# Nanobody replacements against a Natrialbaceae cupin domain-containing protein

Target, a cupin domain-containing protein from Natrialbaceae: MGSTSDQLAELAGEVFEFADLIDYQTGSIVSRTLVDEEAATLTVFALDDGQTISEHSAPHEATLQVLDGTGRVRIEDETYDLEAGEGIVFPANVPHAVEAPSRFKMLLTMIR

Starting nanobody, numbered sequentially: QVKLEESGGGLVQAGRSLRLSCAASEHLSRFDNMGWFRQAPGKERESVAVIFPVPDIPSYADSVKGRFTISRDNAKKTLYLQMNSLKPEDTAVYYCAAIEYTGTRWDSWGQGTQVTVSS

Here is the predicted structure of the unmutated complex.
């Protein structure tokens, strides 16, 4: 199947925290693709202070869930601050950006 | 073990361009992230440009937006950094870096290539 789909198999039958699947690294963004299938992707991100994922759009909806810290999201001209446990949906074909005024981790889910 | 090797650095006058190349020993699909970092004398290493393979979107440091472009050529197993309108502040050792599939941090690094921009 997808080249990354086996990552979750290693966690089968074990309780884990999604935030523990990825580490912050100074001055950068780190991502880890947990699932990459035709129907869906699941990707965890860790953004250090001041990092951004530049504005873009995609043809599919995506759900962002904050796993650790507080994230900032811009959708078109609106800005939203999200705490751990909160989420937001990026609509298909709408410009959006992700910003880390302070470091945070997130899970990005996309259904195609 | 994945190997990354940078090339294309050198001495250049401000306002000119350089293109850095990073040759990988493995197919680029082996990496979730690839990117360029730089370290100026006496400073911490900083991210310059990063691409994420899913979703495939570039992220740039504010200081280089509009001037630098990251790209890759999977057939050649090569990552590029096109650096236009170079400034003396861009002087640094530039490193290619990657996160291997299933990795949790930037663990694959090249040896670095020096870029020196003279005024």
């Amino acid at each position: 199947m997808g080249s990354t789909s086996d990552q979750l198999a290693e966690l089968a039958g074990e309780v884990f925290e999604f935030a523990d699947l990825i580490d912050y690294q100074t001055g950068s963004i780190v991502s880890r693709t947990l699932v990459d299938e035709e129907a869906a992707t699941l990707t965890v991100f860790a953004l250090d202070d001041g990092q951004t994922i530049s504005e873009h759009s995609a043809p599919h909806e995506a759900t962002l869930q904050v796993l650790d810290g507080t994230g900032r999201v811009r959708i078109e001209d609106e800005t939203y601050d999200l705490e751990a446990g909160e989420g937001i949906v990026f609509p298909a074909n709408v410009p959006h950006a992700v910003e880390a005024p302070s470091r945070f981790k997130m899970l990005l889910t996309m259904i195609r | 073990q994945v190997k990354l090797e940078e090339s294309g650095g050198g001495l250049v006058q401000a306002g000119r361009s350089l293109r850095l190349s990073c040759a990988a020993s493995e197919h680029l699909s082996r990496f979730d992230n690839m990117g360029w970092f730089r370290q100026a004398p006496g400073k911490e290493r900083e991210s310059v440009a990063v691409i994420f393979p899913v979703p495939d979107i570039p992220s740039y440091a504010d200081s280089v937006k509009g001037r630098f472009t990251i790209s890759r050529d999977n057939a050649k197993k090569t990552l590029y950094l096109q650096m236009n309108s170079l400034k003396p502040e861009d002087t640094a050792v530039y490193y290619c870096a990657a996160i291997e599939y299933t990795g949790t941090r930037w663990d694959s690094w090249g040896q670095g290539t020096q870029v020196t921009v003279s005024s």

All structures and binding changes described here were computational predictions, not measurements.

## Trial 1: T104N

T104N left predicted binding about the same. In CDR3, Thr104 had hydrogen-bonded to target Asp23 and rested against target Arg32. Asparagine, also small and polar, kept the bond and leaned on target Ile22 instead. The starting design remained the current lead.

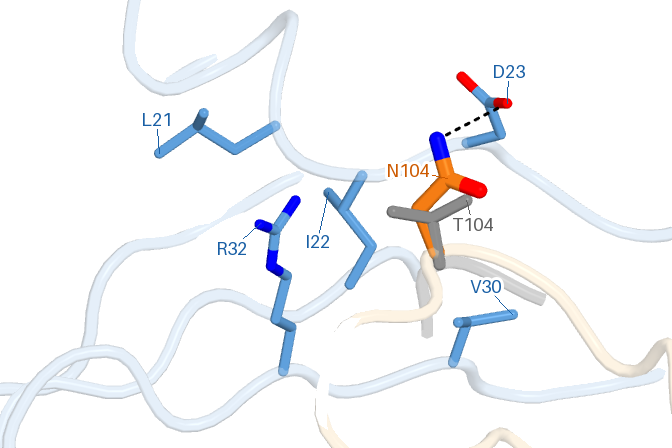
T104N near target Ile22, Asp23 and Arg32, with the old side chain gray, the new one orange and target residues blue. In every panel, a dashed line is a polar contact in that particular model; the text counts only contacts that most of the models share.

## Trial 2: N33W

With N33W, predicted binding was much weaker. Asn33 in CDR1 had hydrogen-bonded to both the backbone and side chain of target Ser31. The tryptophan variant could not be placed reliably, perhaps because its large ring did not fit against this strand.

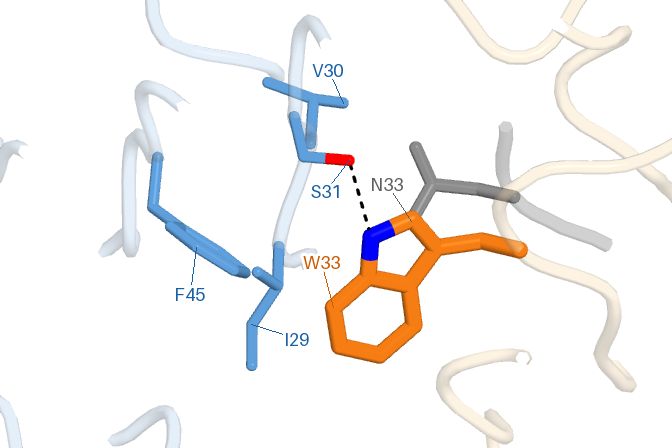
N33W near target Val30 and Ser31.

## Trial 3: F52L

F52L made no appreciable difference to predicted binding and was not adopted. Leucine preserved this CDR2 residue's hydrophobic contacts with target Ile29 and Phe45 and added target Ile53, suggesting that an aromatic ring was not essential.

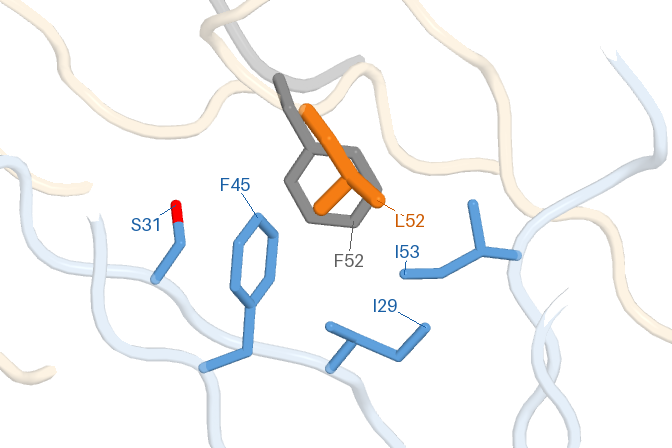
F52L among target Ile29, Phe45 and Ile53.

## Trial 4: Y101L

Predicted binding was essentially unchanged by Y101L, which was set aside. Tyr101 in CDR3 had lain against target Ser3, Thr4 and Gln7, hydrogen-bonding to the backbone of the first two. Leucine made only a backbone bond to target Gln7, so the tyrosine's contacts appeared dispensable.

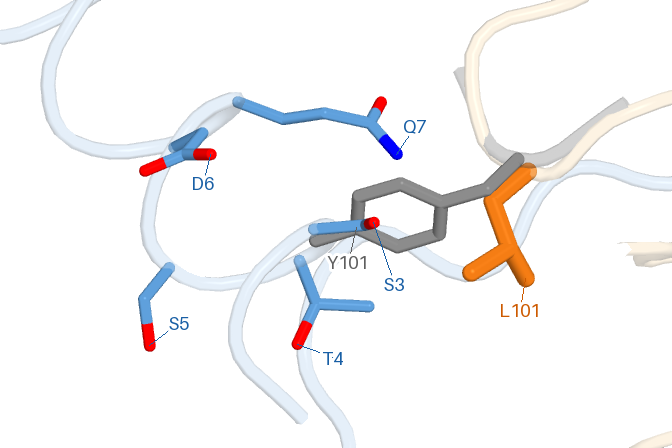
Y101L beside target Ser3, Thr4 and Gln7.

## Trial 5: N33Y

N33Y greatly weakened predicted binding. As with tryptophan, no dependable binding arrangement emerged. Tyrosine's hydroxyl sits at the far end of a bulky ring and probably could not reproduce asparagine's close bonds to target Ser31.

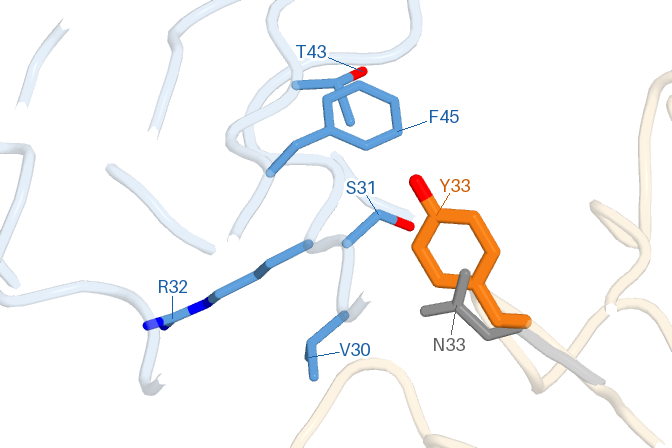
N33Y, laid onto the earlier design's pose, near target Ser31.

## Trial 6: P53N/I57M

P53N/I57M made predicted binding much stronger and became the current lead. Both positions are in CDR2. Ile57 had contacted target His56, whereas the longer, flexible methionine also reached target Phe45 and Ile53. Position 53 made no persistent contact before or after, although removing proline may have relaxed the loop. Binder Asp32 also gained a hydrogen bond to target Thr33. Fuller hydrophobic packing was a plausible cause, but neither replacement was tested alone.

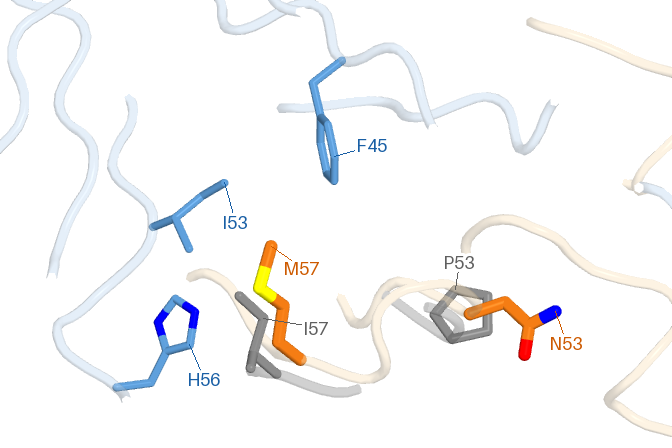
P53N/I57M with target Phe45, Ile53 and His56.

## Trial 7: V54A

Predicted binding was weaker with V54A. Val54 in CDR2 had nestled against target Thr33, Asp36 and Thr41. Alanine kept the Asp36 contact and a backbone hydrogen bond to target Thr43, but was apparently too short to reach Thr33 and Thr41.

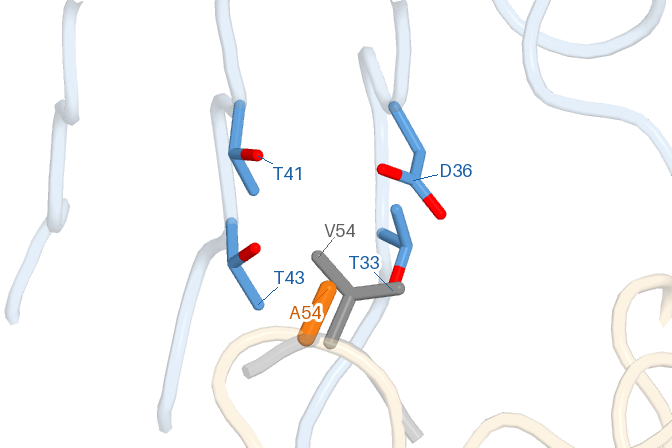
V54A among target Thr33, Asp36, Thr41 and Thr43.

## Trial 8: P55I

P55I left predicted binding far weaker. Isoleucine retained this CDR2 proline's contacts with target Phe45 and Leu108 and added target His56, but binder Val54 lost its backbone bond to target Thr43. Proline's ring restricts the backbone and may have held the loop in shape for that bond.

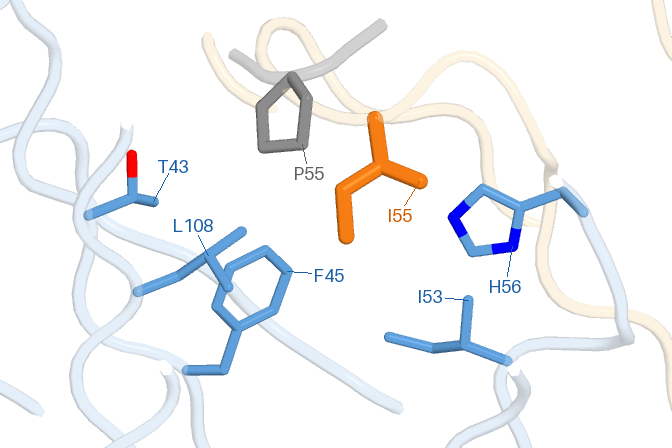
P55I near target Thr43, Phe45, His56 and Leu108.

## Trial 9: R30S

R30S had little effect on predicted binding and was not kept. Neither arginine nor serine at this CDR1 position engaged the target consistently, which probably explained why losing a long, charged side chain went unnoticed.

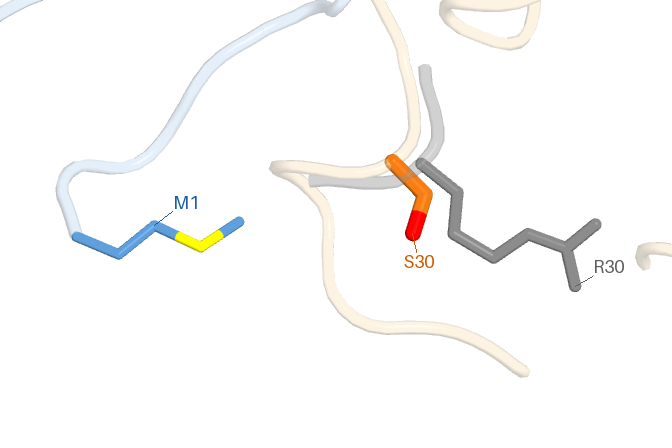
R30S with target Met1.

## Trial 10: T104L

Predicted binding held steady with T104L, and the current lead stood. Thr104 now hydrogen-bonded through its backbone to target Gln25. Leucine preserved that bond, which needs no particular side chain, and added contact with target Arg32 without evident benefit.

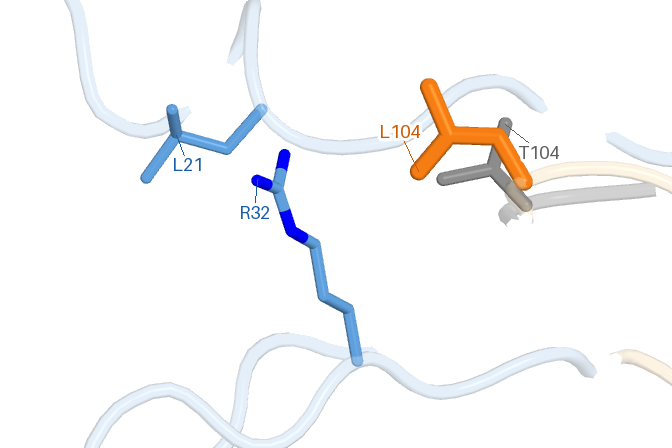
T104L near target Leu21 and Arg32.

## Trial 11: V50A

V50A gave stronger predicted binding and was carried into the current lead. Val50 in CDR2 had only grazed target Ile29, and alanine made no lasting contact. Further along the loop, however, Pro55 reached target Met110, Met57 reached target Leu108, and Pro58 formed a main-chain hydrogen bond with target Ser54. Binder Asp32 and Asn33 lost some contacts. The smaller residue may have let CDR2 settle closer to the target at some cost to CDR1.

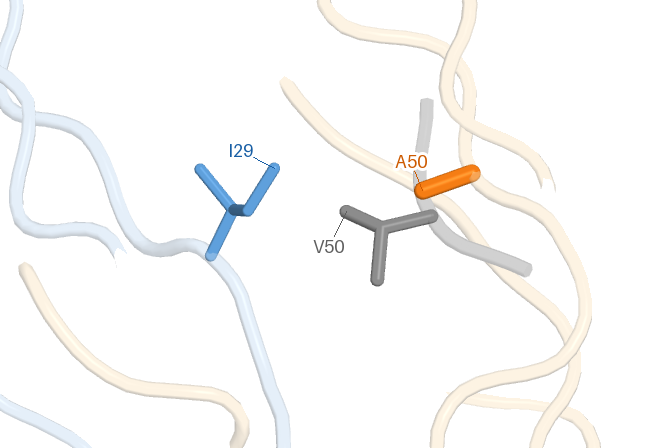
V50A beside target Ile29.

## Trial 12: V54T/W106Y

V54T/W106Y sharply weakened predicted binding. Threonine kept valine's contacts and added hydrogen bonds to target Thr33 and Thr43. In CDR3, tyrosine stayed against target Gln25 and touched target Val30, but lost tryptophan's hydrogen bond to the backbone of target Ile29. The nanobody shifted, and binder Pro55 and Met57 gave up hydrophobic contacts. Either replacement could have been responsible.

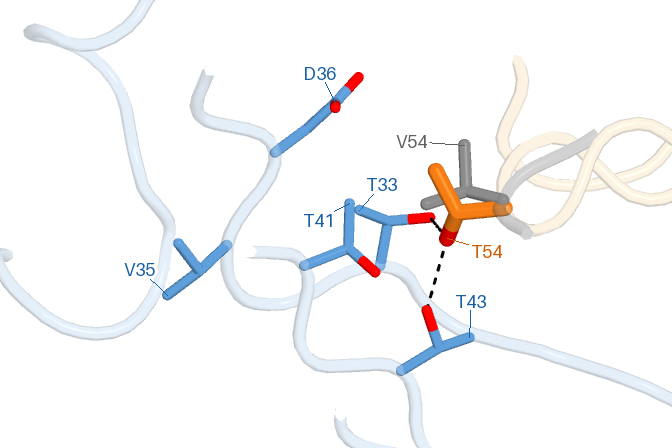
V54T near target Thr33, Asp36, Thr41 and Thr43.

## Trial 13: P55L/T102M

Weaker predicted binding followed P55L/T102M. Leucine kept proline's contact with target Met110 but lost target Leu108, while binder Val54 left target Thr33, Asp36 and Thr41 for Phe45. In CDR3, methionine lay against target Gln7, which threonine had only brushed. The disturbance of Val54 recalled P55I, although the effects of the two replacements could not be separated.

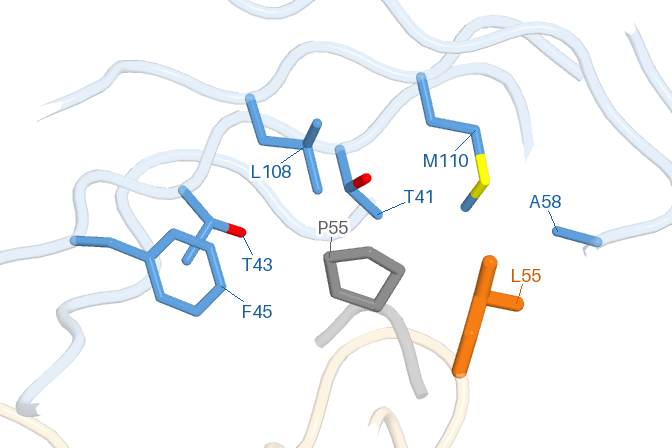
P55L near target Phe45, Leu108 and Met110.

## Trial 14: F52R

Predicted binding became much weaker with F52R. Arginine still touched target Phe45 but lost target Ile29. Binder Val54 lost its bond to target Thr43, and Pro55 and Met57 each lost some packing. A charge within this hydrophobic patch probably unsettled the whole loop.

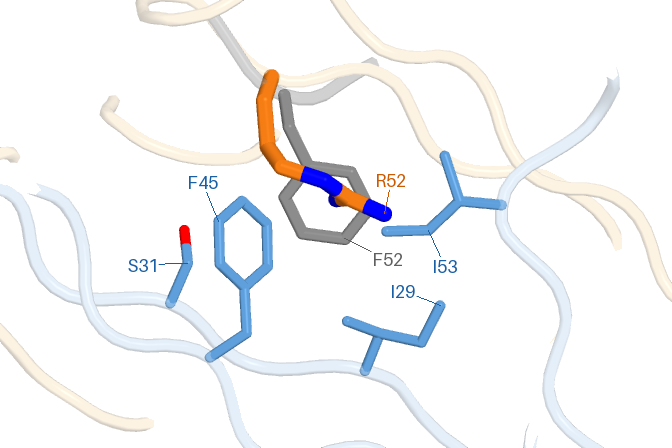
F52R among target Ile29, Phe45 and Ile53.

## Trial 15: S59D/Y101H

S59D/Y101H produced far weaker predicted binding. In CDR2, aspartate exchanged serine's hydrogen bond to the backbone of target Thr52 for bonds to target Ser54. Histidine lost tyrosine's hold on target Met1 and Gly2. Binder Val54 again lost its bond to target Thr43, and Pro55 parted from target Leu108 and Met110. Displacement of CDR2 may have outweighed the new bonds, but the cause could not be assigned to one replacement.

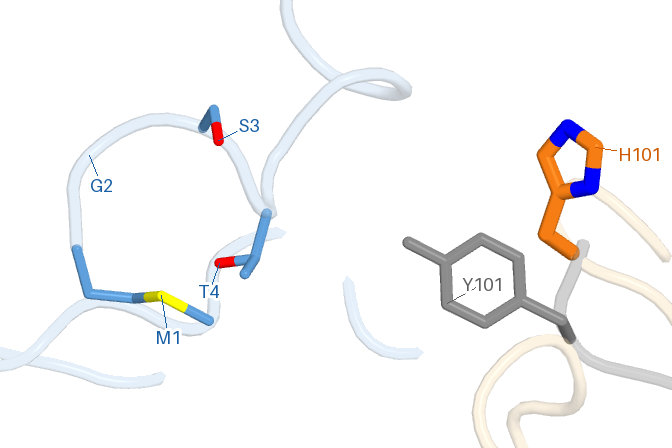
Y101H near target Met1 and Gly2.

## Trial 16: F52N/Y101H

With F52N/Y101H, predicted binding was much weaker. Asparagine hydrogen-bonded to target Ser31 and stayed against target Phe45, but lost target Ile29. Histidine left the target's first residues and bonded to its Ser3 and Gln7. Binder Phe37, Pro55 and Met57 all lost contacts. A polar residue at position 52 was a plausible cause, given F52R, though Y101H was never tested alone.

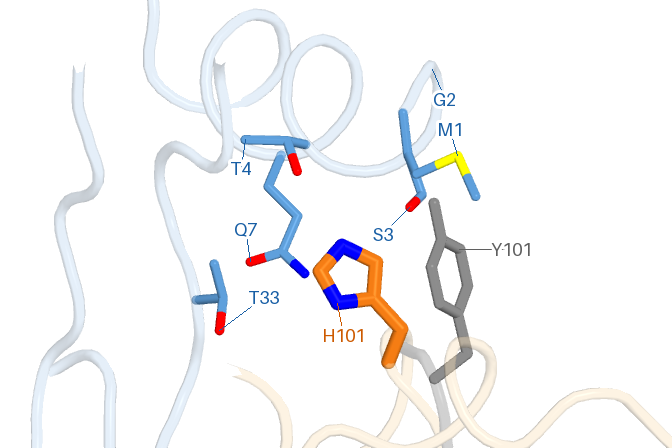
Y101H near target Ser3, Gln7 and Thr33.

## Trial 17: F52Q

F52Q also weakened predicted binding greatly. Phenylalanine had covered target Ile29 and Phe45, whereas the glutamine variant yielded no trustworthy complex. Since leucine had been tolerated in the starting design and glutamine is uncharged, the position seemed to need hydrophobicity as well as neutrality.

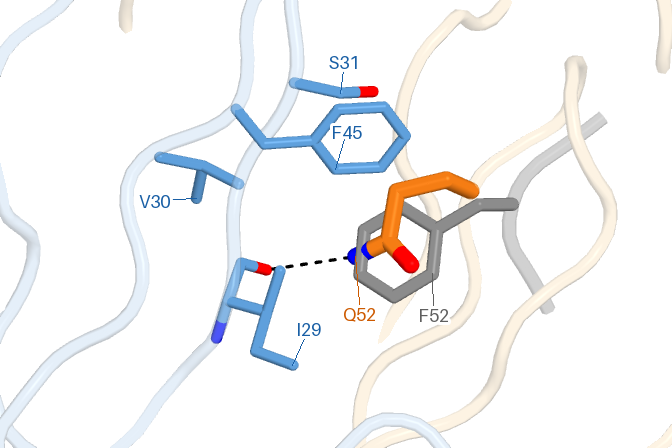
F52Q near target Ile29 and Phe45.

## Trial 18: P58L

Predicted binding was stronger with P58L, which became the current lead. Leucine lost this CDR2 proline's contact with target His56, but kept the main-chain bond to target Ser54 and added another backbone bond to it. Unlike proline, leucine has a backbone NH to donate, which may explain the gain. In the binder's framework, Ser47 gained contact with target Ser28 and Lys65 bonded to target Thr52, while binder Tyr60 lost a backbone bond to target Ser54.

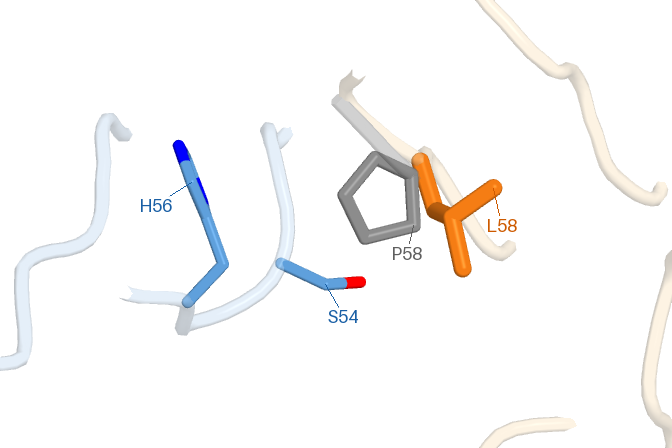
P58L beside target Ser54 and His56.

## Final design: V50A/P53N/I57M/P58L

The best design overall carried V50A/P53N/I57M/P58L, all in CDR2. Its predicted binding was much stronger than that of the starting nanobody, and its interface was modelled with confidence.

Final sequence: QVKLEESGGGLVQAGRSLRLSCAASEHLSRFDNMGWFRQAPGKERESVAAIFNVPDMLSYADSVKGRFTISRDNAKKTLYLQMNSLKPEDTAVYYCAAIEYTGTRWDSWGQGTQVTVSS

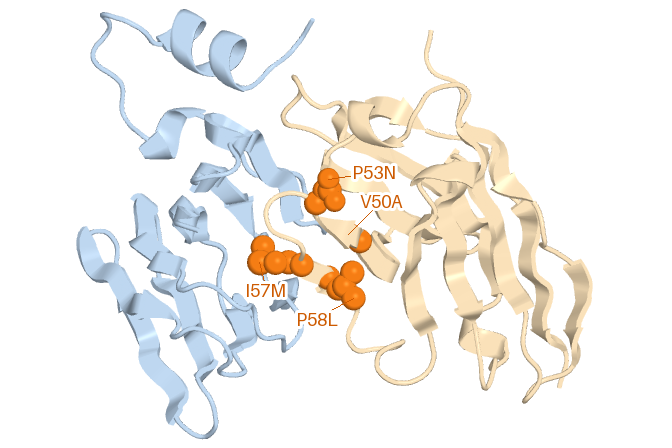
The final complex, with the target pale blue, the binder pale orange and side chains that differ from the start as orange spheres.

## What the predictions favored

The predictions favored a hydrophobic CDR2 seated on target Ile29, Phe45, Ile53, Leu108 and Met110. This meant a sizeable nonpolar residue at binder position 52, valine at 54, proline at 55, and methionine at 57 together with Asn53. A small residue at 50 appeared to help the loop settle, and leucine at 58 allowed further backbone bonding to target Ser54.

Around this core, the favored design kept compact, polar Asn33 against target Ser31, with Ser59 and Trp106 bonded to the backbones of target Thr52 and Ile29, respectively. The latter two were changed only in pairs, so their individual importance remained uncertain. Binder positions 30 and 104 tolerated the replacements tried, and 101 tolerated leucine, all without gain.

The predictions disfavored large aromatics at binder position 33, polar or charged residues at 52, shortening Val54 and replacing Pro55. Extra hydrogen bonds elsewhere did not rescue designs in which CDR2 lost its hydrophobic packing.